# Side-chain requirements of a minibinder against SarR

The site on the staphylococcal accessory regulator SarR poses a problem of mixed chemistry: its largely helical surface sets aliphatic and aromatic side chains among polar and charged ones. A binder must cover the nonpolar groups while leaving the others solvated or suitably paired. All structures and changes in binding described here are computed predictions rather than measurements.

Target sequence: MEKFAVKDMKELMVISYTSKYLQSTIKREYNLTYEELFILTFIHGSRRPSYNVKDIIRASEFKPYYITKALQKLKELGFLSKKRNEQDERTVIVEVSKPQYRKMDALFEKIEKLF

Starting 77-residue binder: SPELARMARLAEELARELEELDDPHGSYFAFLLRLAFRRAERLKREGSPEAEEAIEQFHITYRVFRRFVEAFRRAHQ

In silico complex, binder last:
């Protein structure tokens, strides 16, 4: 089922341009890709202390490789940590501490000021 | 500006609705909507010749995302 209600070519062009412009600006200033931003907005909106990586992959509808790659970059940037589930070592858990959430909040605040 | 104040209320109301959807793209759309508002707000405050275009782009974005929310709710009743 189509969940995005675009009625005509003008609306399609404006949404496409707006998304591209905003994403290009963020990529230039912060070196964050679409997948990284998608994950950040998902985590920032959910506010949980931990996430099963499979749930992040399912939520995104991206192929697992792209999500795993983006998660690794976000870990390297200091926004989250990863660990294996102690009872099932095949399961990877993403953890986001209170300081990491504060760093994420600060990032979103700075991004809004770019525009 | 009364126009900017109204746009701010519209953006925040719809962004919260988007974030509350049981659809993983809602948070990302809410993020885009807020940024579209911030750009329009800045350009208008600066007196930029691009301000009216940015305002129009915000309203179009708002309208499309409002329809997304309504379509989502109708499909999940």
């Amino acid at each position: 089922m189509e969940k995005f209600a675009v009625k005509d070519m003008k609306e399609l062009m404006v949404i496409s341009y707006t998304s591209k412009y905003l994403q290009s600006t963020i990529k230039r200033e912060y070196n964050l890709t679409y997948e990284e931003l998608f994950i950040l907005t998902f985590i920032h909106g959910s506010r949980r202390p931990s996430y099963n990586v499979k749930d992040i992959i399912r939520a995104s509808e991206f192929k697992p490789y792209y999500i795993t790659k983006a998660l690794q970059k976000l870990k390297e940037l200091g926004f989250l940590s990863k660990k294996r589930n102690e009872q099932d070592e095949r399961t990877v858990i993403v953890e986001v501490s209170k300081p990491q959430y504060r760093k994420m909040d600060a990032l979103f605040e700075k991004i809004e000021k770019l525009f | 500006s009364p126009e900017l104040a109204r746009m701010a209320r519209l953006a925040e109301e719809l962004a919260r609705e988007l974030e509350e959807l049981d659809d993983p793209h809602g948070s990302y759309f809410a993020f885009l909507l807020r940024l579209a508002f911030r750009r329009a707000e800045r350009l208008k405050r600066e007196g930029s010749p691009e301000a009216e275009e940015a305002i129009e782009q915000f309203h179009i974005t708002y309208r499309v995302f409002r329809r997304f929310v309504e379509a989502f709710r109708r499909a999940h009743q």

Initially, binder helix 2 lies against a hydrophobic surface that includes SarR Leu22, Phe38, Ile111 and Phe115, while helix 3 meets the target between Ala5 and Tyr17. Each mutant is compared with the parent sequence, meaning the best design at that point. All substitutions are in the binder.

## Arg34→Tyr/Glu56→Lys

With Arg34→Tyr/Glu56→Lys, the binder is expected to bind far less tightly. Tyr34 on helix 2 rests against SarR Glu112, but that glutamate loses its salt bridge to binder Arg38. On helix 3, charge reversal removes the bridge to SarR Lys10. Losing both ion pairs may explain the decline, and the parent sequence stands.

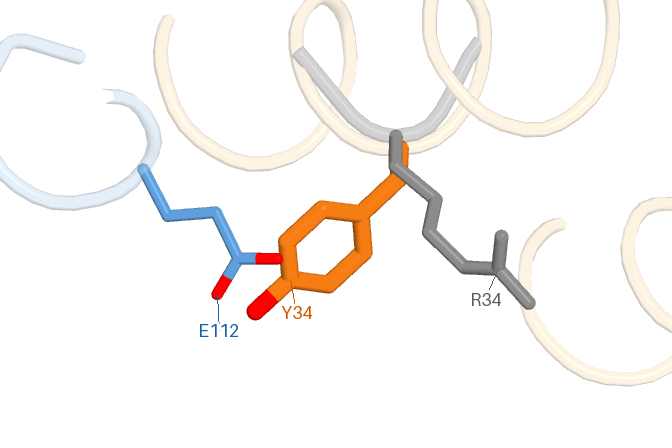
Arg34→Tyr beside SarR Glu112, with the old side chain gray, the new one orange and the target blue. The close-ups each come from a single predicted structure, whose polar contacts are dashed; the text counts only contacts that most of the models share.

## Thr61→Val/Phe68→Trp

Thr61→Val/Phe68→Trp appears beneficial to predicted binding. Valine replaces a hydroxyl with a methyl group on helix 3, keeping SarR Ile15 and adding Thr18, while the larger Trp68 settles against SarR Ala5, which phenylalanine only grazes. Better nonpolar coverage at either position plausibly outweighs the separation of binder Gln57 from target Tyr17. Both substitutions are carried forward.

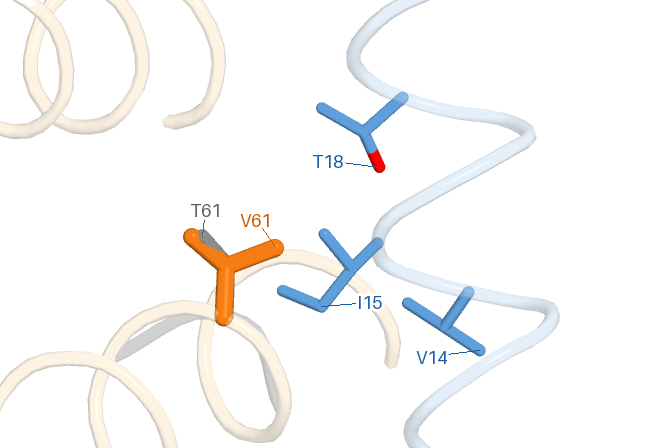
Thr61→Val with SarR Val14, Ile15 and Thr18.

## Ser27→Thr/Ile60→Asn

Bearing Ser27→Thr/Ile60→Asn, the binder is predicted to bind less strongly. Thr27 on helix 2 engages SarR Phe42, but polar Asn60 gives up isoleucine's packing against target Glu11 and Val14. Its helix 3 neighbours Glu56, Gln57 and Val64 also lose contacts, apparently outweighing new hydrogen bonds from helix 2. The mutant is set aside.

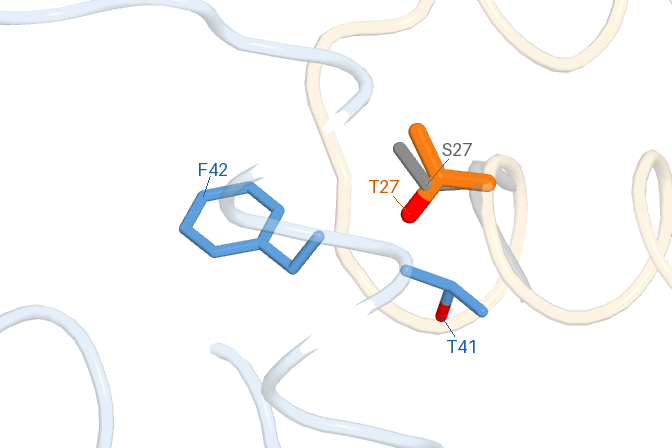
Ser27→Thr with SarR Thr41 and Phe42.

## Pro24→Thr/Val61→Gly

For Pro24→Thr/Val61→Gly, computed binding goes down sharply. Thr24 on helix 2 preserves proline's contacts, reaches SarR Ser60 and hydrogen-bonds to the backbone of target Ala59. Gly61, however, has no side chain to cover SarR Ile15 and Thr18. That gap, together with glycine's low helix propensity, is a likely cause. Neither substitution is kept.

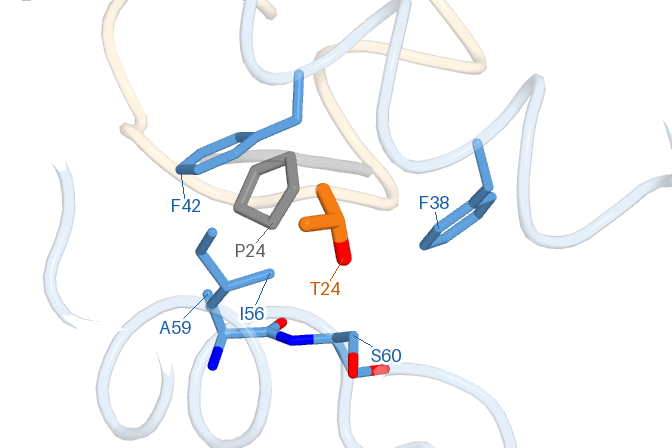
Pro24→Thr with SarR Phe38, Phe42, Ala59 and Ser60.

## Phe31→Ile/Arg63→Gln

The Phe31→Ile/Arg63→Gln mutant is predicted to bind about as well as the parent sequence, which is retained. On helix 2, Ile31 keeps SarR Thr41 and Phe108 and exchanges Ile26, Leu37 and Ile111 for Leu22, suggesting that this hydrophobic patch accepts more than one shape. Position 63 on helix 3 only brushes target Glu11 in either model.

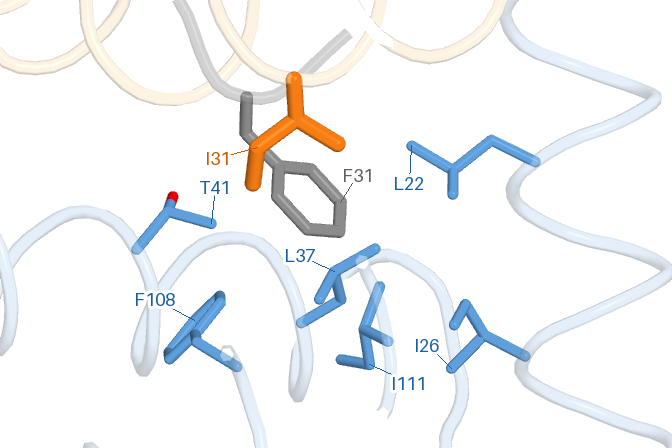
Phe31→Ile among SarR Leu22, Ile26, Leu37, Thr41, Phe108 and Ile111.

## Ile60→Gln/Arg67→His

The modelled grip of the Ile60→Gln/Arg67→His mutant loosens greatly, and it is discarded. In the parent sequence, Ile60 covers SarR Glu11 and Val14, while Arg67, further along helix 3, pairs with target Glu11 and hydrogen-bonds to the Ala5 backbone. The mutant cannot be placed reliably on the target, so loss of these interactions is only a conjecture.

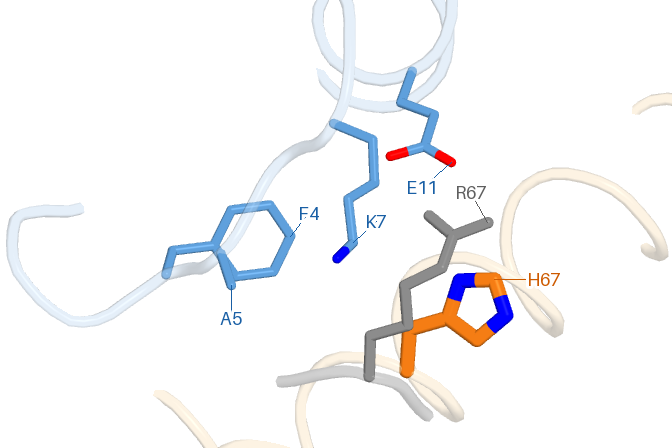
Arg67→His with SarR Phe4, Ala5, Lys7 and Glu11.

## Val64→Leu/Arg67→Val

With Val64→Leu/Arg67→Val, much weaker binding is expected. Leu64 still meets SarR Glu11 and Ile15 but leaves Ala5, as does binder Trp68. Short, uncharged Val67 can reproduce neither arginine's salt bridge nor its hydrogen bond to the target backbone. This end of helix 3 seems to lose its anchorage, and the parent sequence remains.

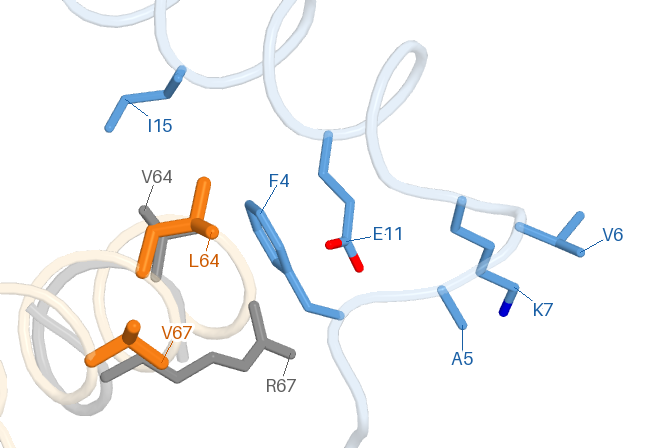
Val64→Leu/Arg67→Val with SarR Ala5, Lys7, Glu11 and Ile15.

## Asp23→Asn/Leu32→Met

Asp23→Asn/Leu32→Met appears favorable for computed binding. Where leucine scarcely reaches SarR Ser19 and Leu22, the longer, flexible Met32 on helix 2 lies against both and against Thr18. Loop residue Asn23 stays peripheral, although binder His25 gains a hydrogen bond to the backbone of target Ser60. Methionine probably fills spare space, but its contribution is not isolated. Both substitutions enter the parent sequence.

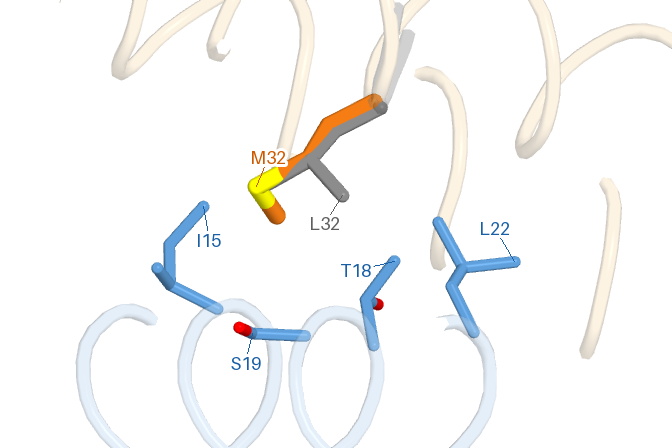
Leu32→Met with SarR Ile15, Thr18, Ser19 and Leu22.

## Ala36→Lys/Arg63→Lys

Bearing Ala36→Lys/Arg63→Lys, the binder is modelled as binding less strongly. Lys36 on helix 2 reaches SarR Thr18, but binder Phe31, Leu35 and Arg39 each lose a packing partner, perhaps because a long, charged side chain crowds the interface. Lys63 also lacks the bridge to target Glu11 that arginine makes in this parent sequence. The pair is dropped.

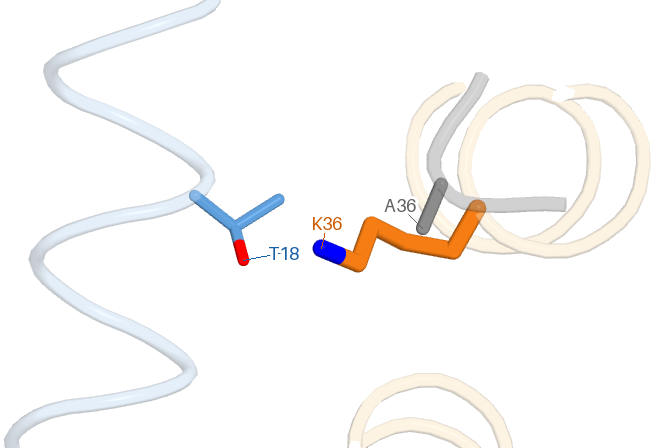
Ala36→Lys beside SarR Thr18.

## Glu56→Met/Arg63→Glu

For Glu56→Met/Arg63→Glu, predicted binding stays about level, and the parent sequence is unchanged. The salt bridges to SarR Lys10 and Glu11 both disappear, with Met56 only skimming the target. These ion pairs may contribute little net stabilization, as is common where water competes for the charges.

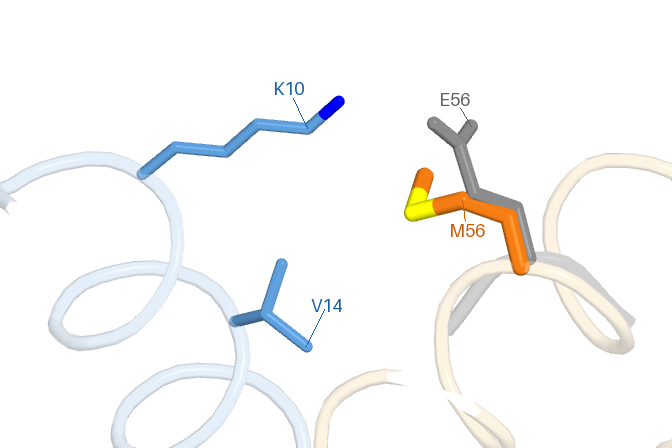
Glu56→Met with SarR Lys10 and Val14.

## Asn23→Glu/Ala71→Phe

The Asn23→Glu/Ala71→Phe mutant should, by prediction, roughly match the parent sequence, and is not adopted. Phe71 extends the helix 3 interface over SarR Glu2, Lys3 and Phe4, whereas Glu23 finds no lasting partner and binder His25 loses its hydrogen bond to target Ser60. Gains and losses may cancel, or packing against a chain terminus may be worth little.

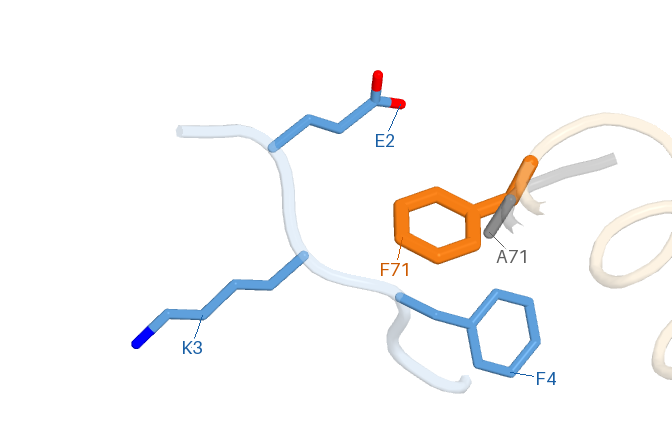
Ala71→Phe with SarR Glu2, Lys3 and Phe4.

## His25→Arg/Leu35→Val

The computed grip of the His25→Arg/Leu35→Val mutant neither tightens nor loosens appreciably. Arg25 trades the hydrogen bond to SarR Ser60 for a salt bridge with Glu61. Further along helix 2, Val35 keeps target Leu22 and Phe115 and gains Tyr21, but leaves Ile111 and Glu112. These exchanges seem to balance, and the parent sequence stays.

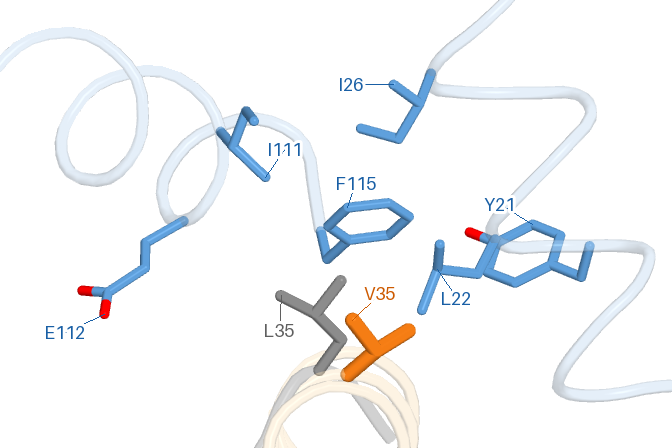
Leu35→Val with SarR Tyr21, Leu22, Ile111, Glu112 and Phe115.

## Phe31→Leu/Ile60→Val

With Phe31→Leu/Ile60→Val, the binder is expected to bind less tightly. Leu31 exchanges SarR Ile26 and Ile111 for Leu22 and Leu37. The shorter Val60 no longer reaches target Lys10, and binder Met32, Gln57 and Val61 also shed contacts. Since isoleucine seems tolerated at 31, position 60 is the likelier cause, though leucine may fit differently. Neither substitution is retained.

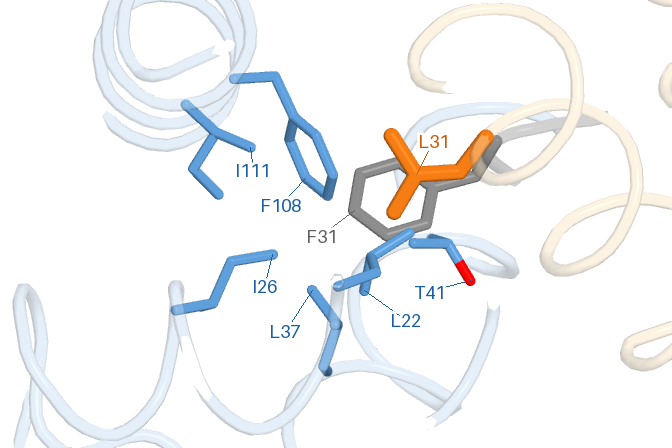
Phe31→Leu among SarR Leu22, Ile26, Leu37, Thr41, Phe108 and Ile111.

## Glu19→Ile/Phe29→Leu

Glu19→Ile/Phe29→Leu appears beneficial to modelled binding. Ile19 brings helix 1 against SarR Gly45, where glutamate makes no stable contact, and the exposed backbone of a glycine plausibly suits a nonpolar partner. Position 29 on helix 2 has no persistent target contact before or after, so the contacts cannot explain any part it plays. Both substitutions are carried forward.

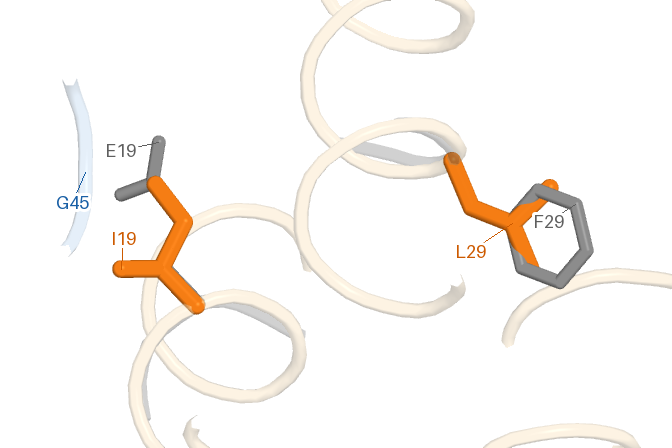
Glu19→Ile/Phe29→Leu with SarR Gly45.

## Tyr28→Glu/Met32→Arg

Bearing Tyr28→Glu/Met32→Arg, the binder is predicted to bind far less strongly. Glu28 hydrogen-bonds to SarR Tyr34 but forfeits tyrosine's bond to target Gln23 and its contact with Leu37. Arg32 retains only SarR Leu22 from methionine's partners. Removing water from two charges on this largely nonpolar face of helix 2 is probably costly. The mutant is rejected.

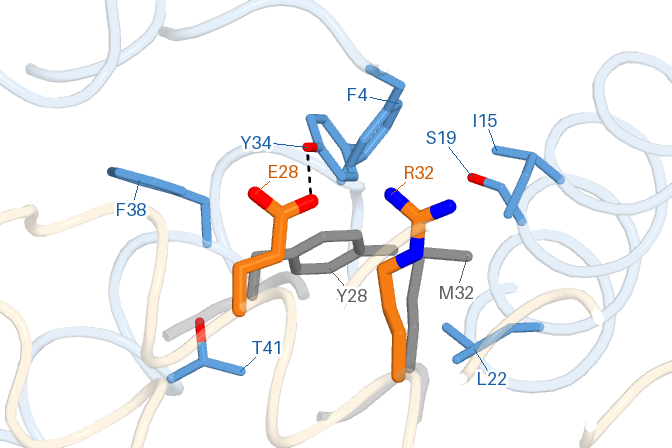
Tyr28→Glu/Met32→Arg with SarR Ser19, Leu22, Tyr34 and Phe38.

## Arg38→Lys/Arg42→Ile

For Arg38→Lys/Arg42→Ile, predicted binding goes down, leaving the parent sequence in place. Both helix 2 arginines lie against SarR Phe115, and Arg42 also hydrogen-bonds to its backbone. Lys38 makes only glancing contact, while Ile42 preserves the packing without the bond. The flat, hydrogen-donating guanidinium group may suit this target residue better.

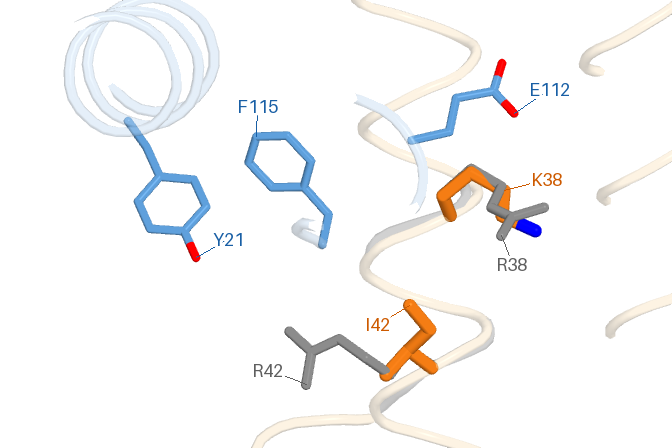
Arg38→Lys/Arg42→Ile with SarR Tyr21, Glu112 and Phe115.

## Asp22→Leu/Arg39→Val

The Asp22→Leu/Arg39→Val mutant is expected to bind less tightly than the parent sequence. In the binder loop, Asp22 hydrogen-bonds to SarR Ser46 and pairs with Arg48; leucine can do neither and meets target Phe4 instead. Val39 on helix 2 contacts SarR Phe115 in place of Tyr21, and binder Ile19 leaves target Gly45. The new nonpolar contacts apparently fail to compensate, and the pair is not kept.

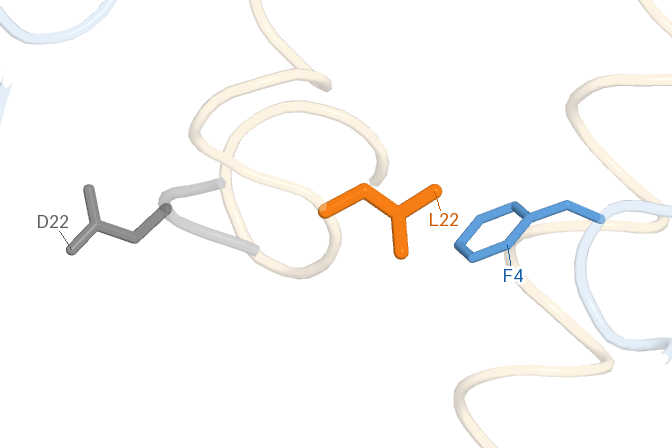
Asp22→Leu near SarR Phe4, with the old binder superimposed on the new pose.

## His25→Gln/Phe65→Trp

The predicted grip of the His25→Gln/Phe65→Trp mutant loosens. Gln25 keeps SarR Phe38 but loses both packing and hydrogen bonding with Ser60, without the replacement salt bridge that arginine forms. On helix 3, Trp65 meets target Ile15 just as phenylalanine does. Either the uncompensated loss or the added bulk could be responsible, and the parent sequence stands.

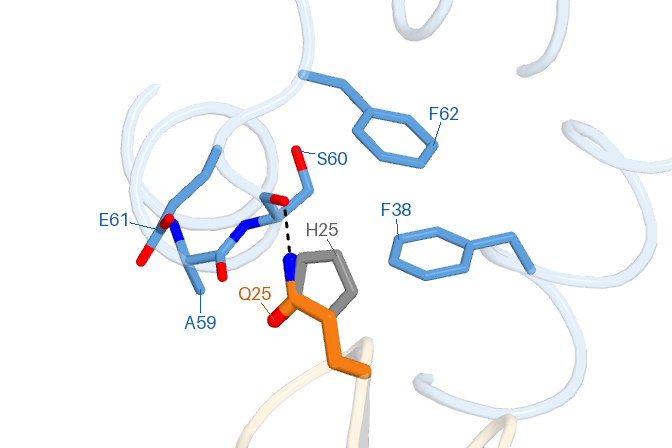
His25→Gln with SarR Phe38, Ala59, Ser60 and Glu61.

## The resulting design and what SarR favors

The best design combines Glu19→Ile/Asp23→Asn/Phe29→Leu/Leu32→Met/Thr61→Val/Phe68→Trp. It is predicted to bind far better than the starting binder, and its interface is modelled with confidence.

Final sequence: SPELARMARLAEELARELIELDNPHGSYLAFMLRLAFRRAERLKREGSPEAEEAIEQFHIVYRVFRRWVEAFRRAHQ

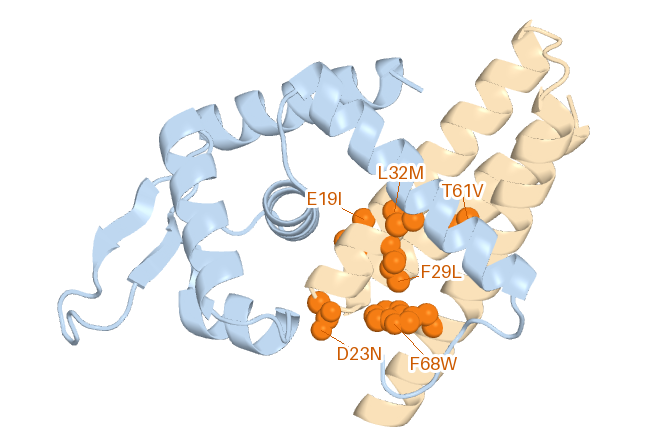
The final complex, with SarR pale blue, the binder pale orange and side chains that differ from the start as orange spheres.

Because substitutions come in pairs, preferences at single positions remain inferences. The predictions favor a hydrophobic helix 2 face, with aromatic Tyr28 against SarR Tyr34 and Phe38, and a long, uncharged side chain at 32 spanning target Thr18, Ser19 and Leu22. Binder positions 31 and 35 appear to allow some variation in nonpolar shape. On helix 3, the favored Ile60, Val61 and Val64 cover the surface around SarR Val14 and Ile15, while binder Ile19 extends the packing to target Gly45.

Around this core, the predictions favor specific polar partners: binder Asp22 for SarR Ser46 and Arg48, binder histidine or arginine at 25 for SarR Ser60 or Glu61, binder Arg38 and Arg42 for SarR Phe115, and binder Arg67 for SarR Ala5 and Glu11. The salt bridges from binder positions 56 and 63 seem dispensable, although lysine at either occurs in a mutant with weaker predicted binding. The models argue against charges at binder positions 28 and 32, a bulky cation at 36, smaller or polar residues at 60, glycine at 61 and shorter replacements for Arg67.